The target was a DUF7668 domain-containing protein from Bacillota.

Target sequence: MVYAEKGKEQESFIAFIEHALGILSAENYSSFLAQFDSSRLSEQDLILALRYLDETRPVLKVDNPVLVTNRYQEECLAPFSDGGGFYLDYDLTTNGVGNDLTIQVEFLKEGDGYRVILEDLHTL

Starting minibinder sequence: MEELHEELKRRFGALDVRHEITLVGRHIFAVRGPEQSAFLLADPERGRYQVTDETPEGKKRFRLSREEAIALFMRLLREIAQ

Predicted starting complex, target first:
């Protein structure tokens, strides 16, 4: 669950994902997945995505975005048309350079907050 | 989605139109050019479609209906093919 003040959803959702990515950057995969209310990716899927879907490649270490000089990309958050929540695309970096991976997260309205779903981790 | 891939290959034979499936079963159609790349991300089970227009200036992402996404993607492919 993520709680956001009306009109400040972007700020709250970006803070959530940047915190979760800090955990991912420390290679704590199970703890990273535990930040979400549910996930379409298993831990094995997450690790395979970080190998660019190639088991022979090393697991990519992603940056903690809070520690990188680059800002998150603003075009990444949009509301669902039915008013049911928001979806977020966040581009990842390695050593301060885009690594061609994008994490996709959904924030679905539930009670006084948002249910958070890890949707995908993929190249684009 | 195979039918769309074959149609894209037929229409844009000069381009290398790749088709991949993500770990969550969404379809990616991708064309990479020297000045521009285009991606169509299709999730027909959820009715969700996204087009990415990538240039040296950055990425632009558009969440669209199926028909609008395919139309935009084909427009981008025509630009890349020039």
């Amino acid at each position: 669950m993520v709680y956001a003040e009306k009109g400040k959803e972007q700020e709250s959702f970006i803070a959530f994902i940047e915190h979760a990515l800090g955990i991912l950057s420390a290679e704590n995969y199970s703890s990273f997945l535990a930040q979400f209310d549910s996930s379409r990716l298993s831990e094995q899927d997450l690790i395979l995505a970080l190998r660019y879907l190639d088991e022979t490649r090393p697991v990519l270490k992603v940056d903690n975005p809070v520690l990188v000089t680059n800002r998150y990309q603003e075009e990444c958050l949009a509301p669902f048309s039915d008013g049911g929540g928001f979806y977020l695309d966040y581009d990842l970096t390695t050593n301060g350079v885009g690594n061609d991976l994008t994490i996709q997260v959904e924030f679905l309205k539930e009670g006084d907050g948002y249910r958070v779903i890890l949707e995908d981790l993929h190249t684009l | 989605m195979e039918e769309l891939h074959e149609e894209l290959k037929r229409r844009f034979g000069a381009l290398d139109v790749r088709h991949e499936i993500t770990l969550v079963g969404r379809h990616i159609f991708a064309v990479r050019g020297p000045e521009q790349s285009a991606f169509l991300l299709a999730d027909p089970e959820r009715g969700r479609y996204q087009v990415t227009d990538e240039t040296p200036e950055g990425k632009k992402r558009f969440r669209l209906s199926r028909e609008e996404a395919i139309a935009l993607f084909m427009r981008l492919l025509r630009e890349i093919a020039q």

All structures and effects on binding were computed rather than measured.

After V24->Y, the binder was predicted to hold the target more loosely than the starting design, which served as the first baseline. In a binder loop, V24 had nestled against target R40, L41 and D120, with its backbone hydrogen-bonded to R40. The variant could not be placed reliably on the target, possibly because the ring was too bulky for this site.

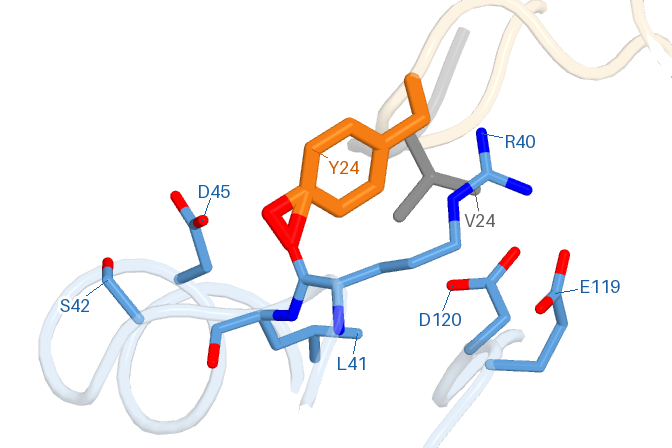
V24->Y near target R40, L41 and D120, with the old side chain gray, the new one orange and target residues blue. Here and below, any dashes link polar atoms that lie close in one sampled model; the text follows the consensus of the predictions, so the two can differ.

The predicted affinity of the E20->Y variant stayed about level with the baseline. On the binder's first strand, E20 had only grazed target T123, and tyrosine merely brushed target L124. Neither side chain appeared to engage the target's C-terminal end enough to matter.

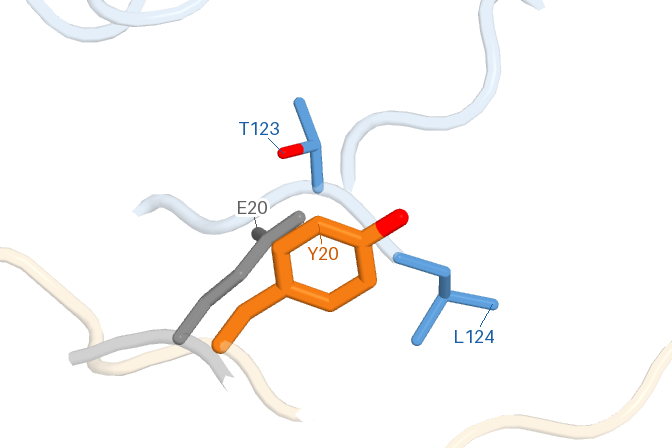
E20->Y beside target T123 and L124.

The modelled grip of the R46->P variant loosened. Binder loop residue R46 had formed a salt bridge with target E119 and lain against target R40 despite their shared charge. Proline made no lasting contact, and binder R26 switched its salt bridge from target D120 to E119. The lost arginine contacts or proline's constraint on the loop could account for the decline.

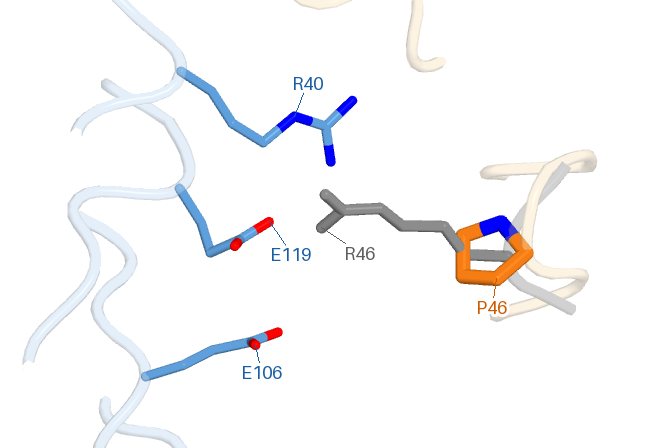
R46->P near target R40, E106 and E119.

In the predictions, R26->E + R46->L rendered the binder less sticky toward the target. R26, on the second strand, had made a salt bridge with target D120 and hydrogen bonds to target Q104 and H122, while binder R46 had paired with target E119. No dependable bound arrangement emerged. Removing positive charge and adding a carboxylate opposite this acidic patch was plausibly unfavorable, although the mutations' effects could not be separated.

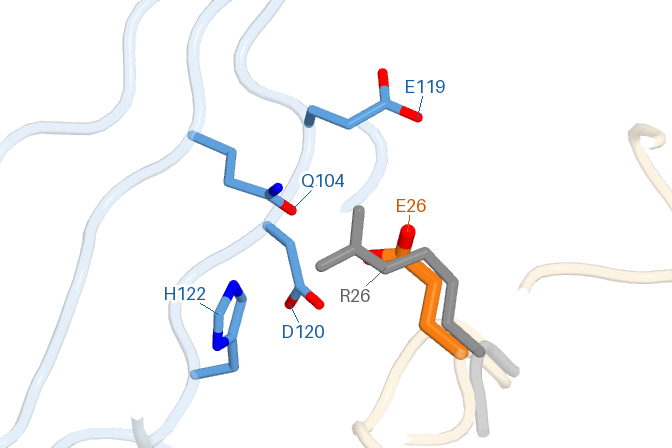
R26->E near target Q104, E119, D120 and H122.

After E20->K, the binder was predicted to hold on far more tightly, and this variant became the baseline. Where glutamate had scarcely made contact, lysine hydrogen-bonded to the side chain of target T123 and the backbone of T123 and L124, and rested against L124. Its amine probably suited the oxygen-rich end of the target chain. Binder R32 also left target D100 for the L124 backbone, and binder T22 settled against target H122.

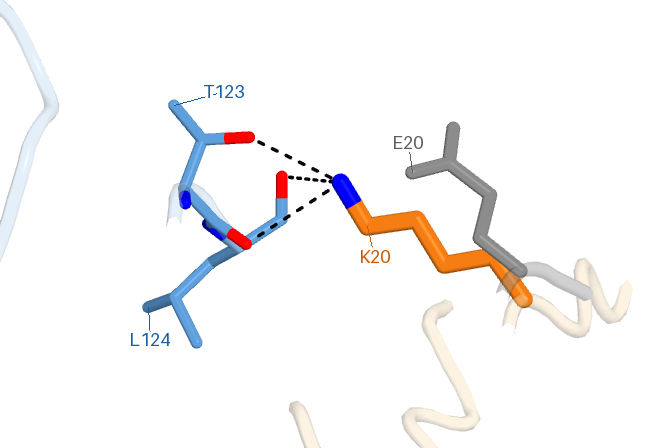
E20->K beside target T123 and L124.

The computed affinity of the R63->Y variant rose above the baseline, and the mutation was carried forward. On the fifth strand, R63 had leaned on target Y87 and formed a salt bridge with target D89. Tyrosine lay against target A78, Y87 and D89 and hydrogen-bonded to D89 and the C76 backbone. Broader coverage of these target strands, with polar bonding retained, apparently outweighed the lost charge pair.

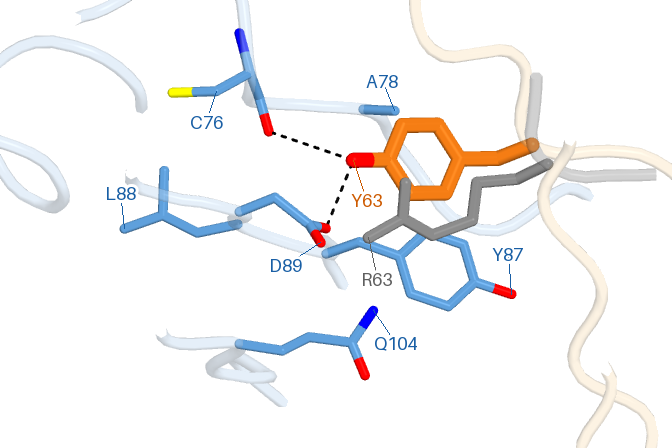
R63->Y among target C76, A78, Y87 and D89.

The predicted grip of the F39->Y variant neither tightened nor loosened, so F39 stayed. Both rings reached from the binder's third strand to target L124, and the added hydroxyl found no partner on the target.

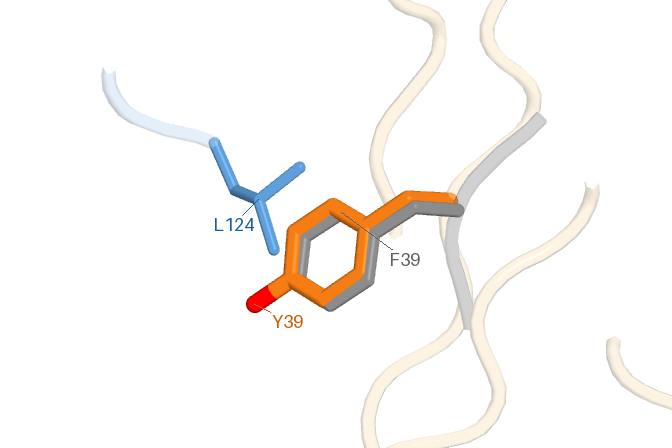
F39->Y beside target L124.

F39->L + L41->T rendered the binder far less sticky in the models. Both third-strand residues had pressed against target L124. Leucine at position 39 kept that contact, but threonine at 41 did not, and binder K20 lost its hydrogen bond to the L124 backbone. The smaller side chains may together have eroded a hydrophobic seat for the target's last residue.

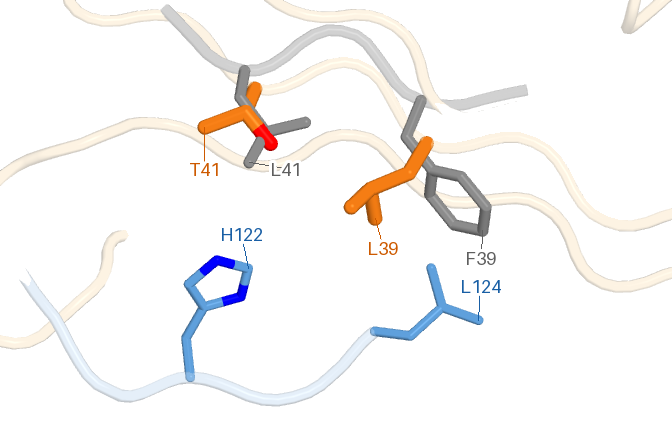
F39->L + L41->T near target H122 and L124.

After R46->D + Q50->Y, the binder was expected to hold the target far more loosely than the baseline. Aspartate formed a salt bridge with target R40, which arginine had lain against, but sat close to the acidic target E106 and E119. On the fourth strand, tyrosine exchanged glutamine's hydrogen bond to target D89 for bonding and packing with target Q104. Charge repulsion was a plausible cause, though either mutation could have contributed.

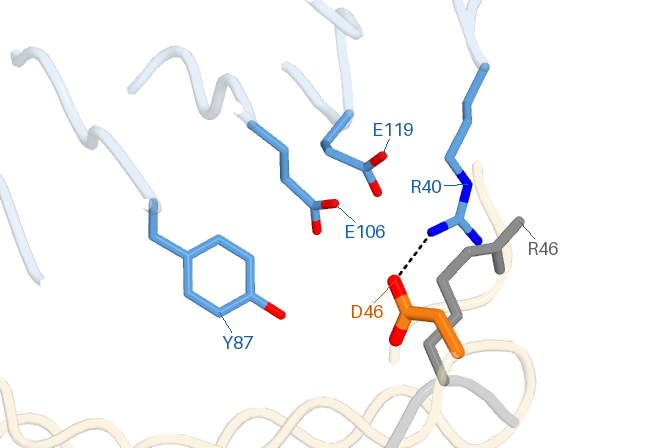
R46->D near target R40, E106 and E119.

The modelled affinity of the R26->H variant stayed about level with the baseline, which was retained. Histidine gave up arginine's salt bridge to target D120 and hydrogen bond to target Q104, instead touching and hydrogen-bonding to target E119. Binder I28 gained contact with target H122 and L124. A salt bridge from position 26 thus seemed dispensable.

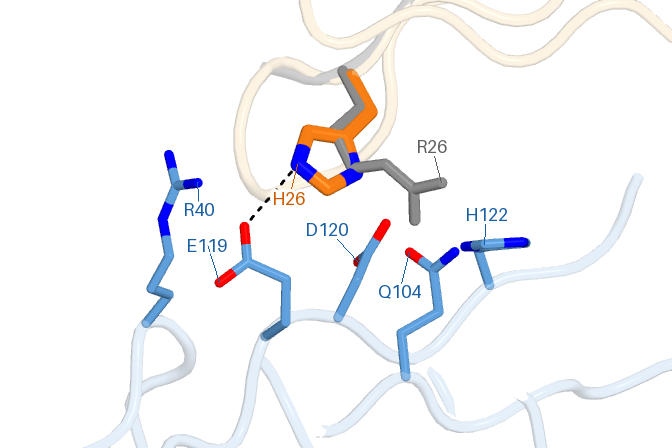
R26->H near target Q104, E119 and D120.

The computed grip of the V24->K + R26->I variant loosened. Lysine preserved valine's contacts and added a salt bridge to target D45. Isoleucine still touched target D120 but could not reproduce arginine's polar bonds to D120 and Q104. Their loss, or the cost of partly burying lysine, may have outweighed the new charge pair.

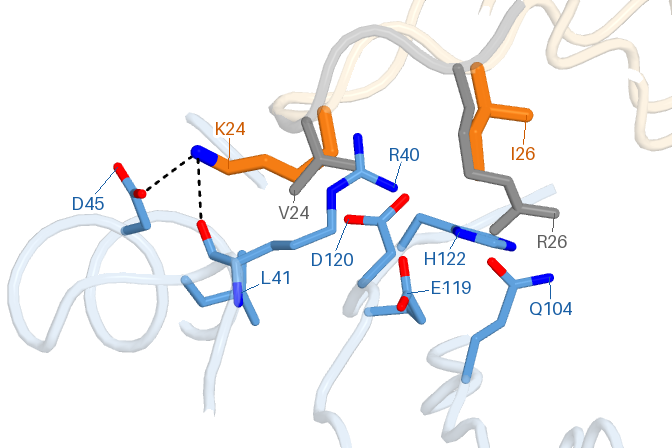
V24->K + R26->I near target R40, D45, Q104 and D120.

L23->K was predicted to leave the binder far less sticky. From its loop, L23 had fitted against target D45, L48 and A49 in a helix and L53 just beyond it. Lysine formed a salt bridge with D45 but abandoned the nonpolar residues, and binder V24 lost contact with target L41. The charge pair was apparently a poor substitute for covering this hydrophobic patch.

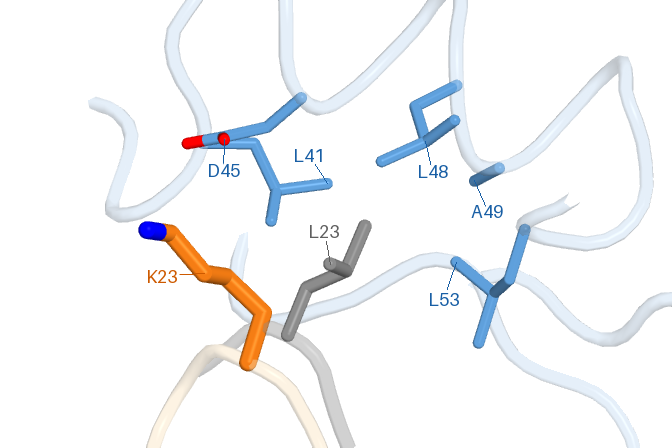
L23->K among target D45, L48, A49 and L53.

After E35->R, the modelled binder held on about as tightly as the baseline, and the mutation was not kept. Neither side chain at this loop position made persistent contact with the target, which probably explained why reversing the charge mattered so little.

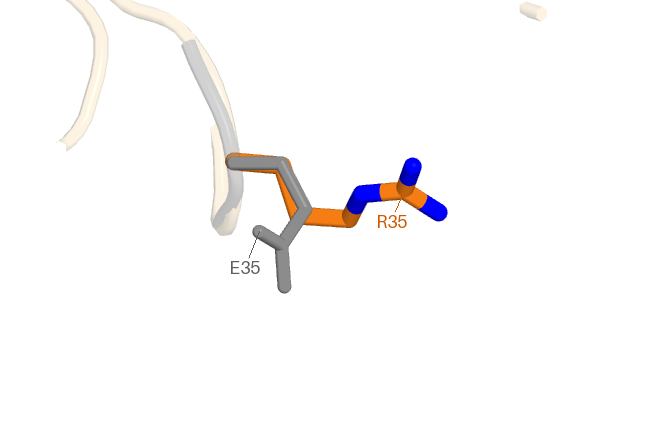
E35->R, with no target residue near enough to be drawn.

The predicted affinity of the R26->Q + A30->S variant rose above the baseline, and both mutations were kept. Glutamine maintained the hydrogen bond to target Q104 and replaced the salt bridge to target D120 with a hydrogen bond. Position 30, also on the second strand, had no stable target contact before or after. Binder I28 gained packing with target H122 and L124, and binder E45 paired with target R40. Similar side gains had appeared in unimproved variants, however, and neither mutation could be credited alone.

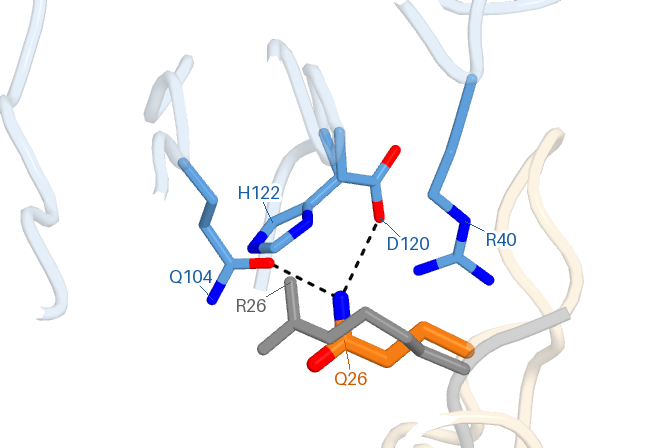
R26->Q near target Q104, D120 and H122.

The grip of the R48->W variant was predicted to loosen. On the fourth strand, R48 had stretched across target F80 and Y87 and formed a salt bridge with target E106. Tryptophan retained only the Y87 contact, and binder K20, T22 and L23 each lost some packing. Arginine probably suited this site because it could serve both aromatic and acidic neighbors.

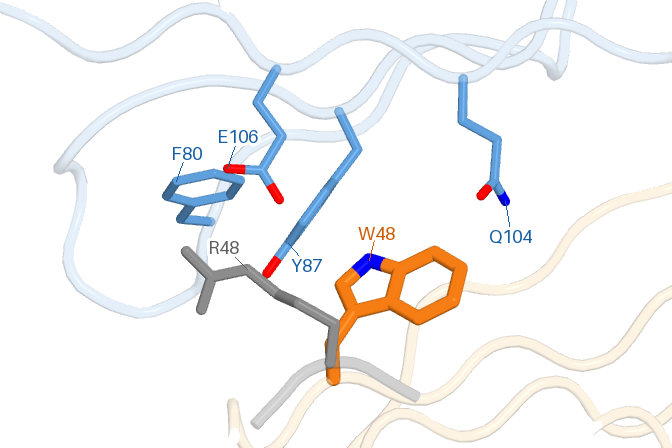
R48->W near target F80, Y87 and E106.

E45->Q left the binder's computed stickiness essentially unchanged, and the baseline stood. Binder loop residue E45 had formed a salt bridge with target R40, which glutamine only skimmed. That bridge seemed to contribute little, as is common for charge pairs that compete with water.

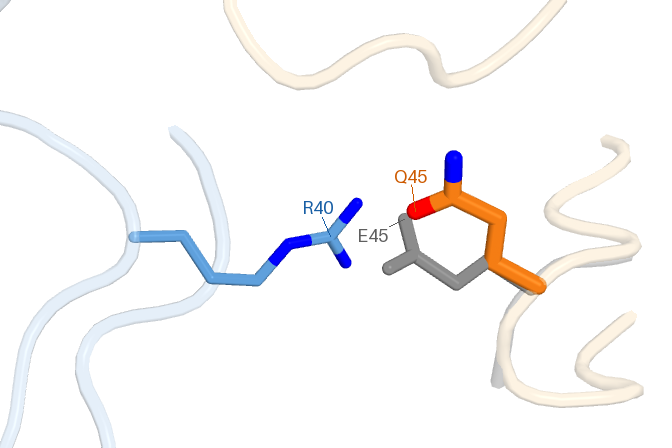
E45->Q beside target R40.

After V24->K + R48->F, the binder was predicted to hold on far more loosely than the baseline. Lysine again kept valine's contacts and paired with target D45. Phenylalanine lay against target Y87 and Q104 but lost arginine's contacts with target F80 and E106. The same losses with tryptophan pointed toward position 48, although V24->K was never tested alone and may have added to the decline.

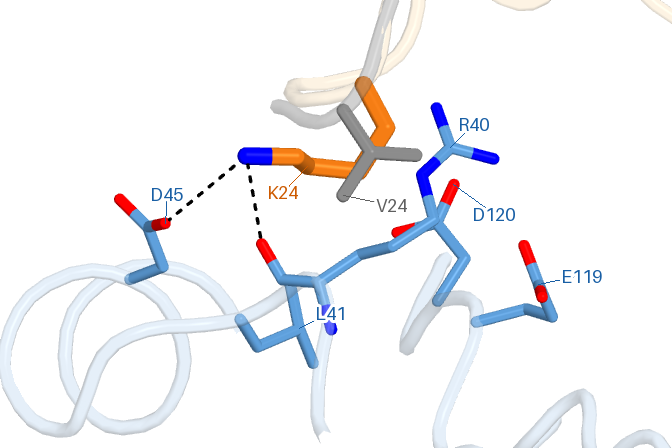
V24->K near target R40, L41, D45 and D120.

The computed affinity of the K20->L variant sank far below the baseline. Leucine could form none of lysine's side-chain hydrogen bonds to target T123 and L124, and made only glancing contact with target L53 and T123. Together with the glutamate and tyrosine results, this suggested that the site rewarded a long, positively charged hydrogen-bond donor.

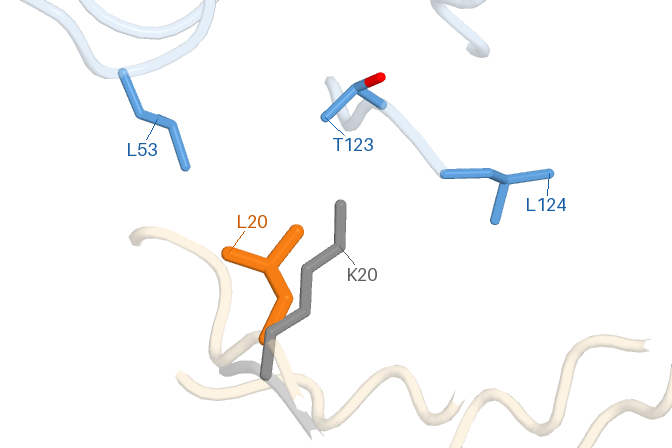
K20->L near target L53, T123 and L124.

The modelled grip of the Q50->R + Y63->H variant loosened. Arginine turned glutamine's hydrogen bond with target D89 into a salt bridge. Histidine touched target F80 and Y87 but lacked tyrosine's contacts with target C76, A78 and D89. The shorter ring may have forfeited more than the bridge supplied, though the two effects were not isolated.

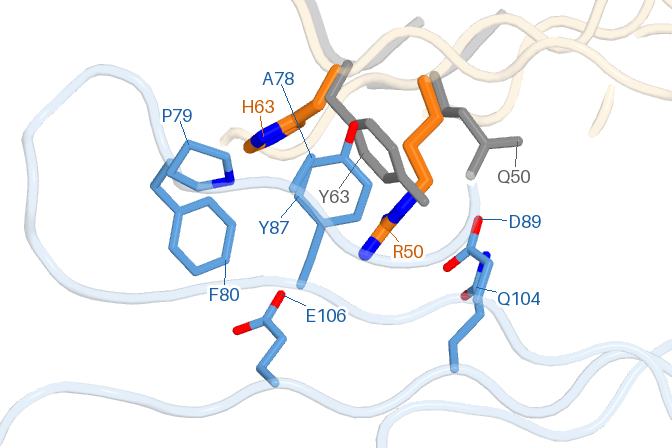
Q50->R + Y63->H near target A78, F80, Y87 and D89.

The best design overall carried E20->K + R26->Q + A30->S + R63->Y. Its interface was modelled with confidence, and its predicted binding ranked far above that of the starting design.

Final sequence: MEELHEELKRRFGALDVRHKITLVGQHIFSVRGPEQSAFLLADPERGRYQVTDETPEGKKRFYLSREEAIALFMRLLREIAQ

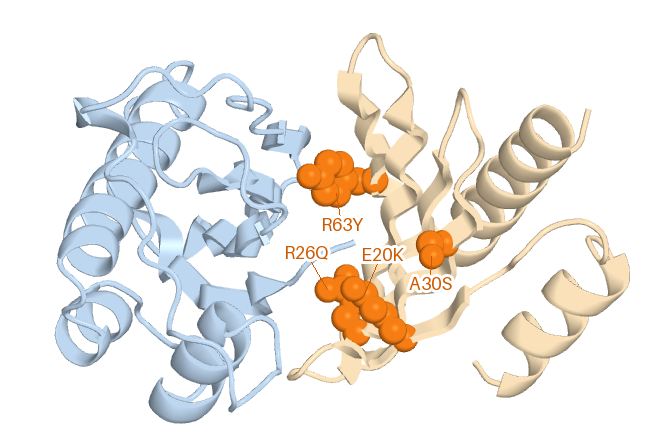
The whole final complex, with the target pale blue, the binder pale orange and the side chains that differ from the start as orange spheres.

Overall, the predictions favored a binder that held the target's C-terminal end, with lysine at binder position 20 bonding to target T123 and L124 and large hydrophobic side chains at 39 and 41 supporting L124. Either phenylalanine or tyrosine served at 39. They also favored leucine at 23 against the target helix and a compact valine at 24. Along the target strands, the preferred binder residues combined packing with polar bonds: arginine at 48 for target F80, Y87 and E106, and tyrosine at 63 for target C76, A78, Y87 and D89. Near target Q104, E119 and D120, the best design had a hydrogen-bonding glutamine at 26, accompanied by serine at 30, and kept arginine at 46.

The predictions disfavored leucine at binder position 20, lysine at 23, tyrosine at 24, proline at 46, an aromatic replacement at 48, and shrinking 39 and 41 together. Acidic residues at 26 or 46 were also suspect, though tested only in paired mutations. New salt bridges did not rescue variants that gave up the favored packing or hydrogen bonds.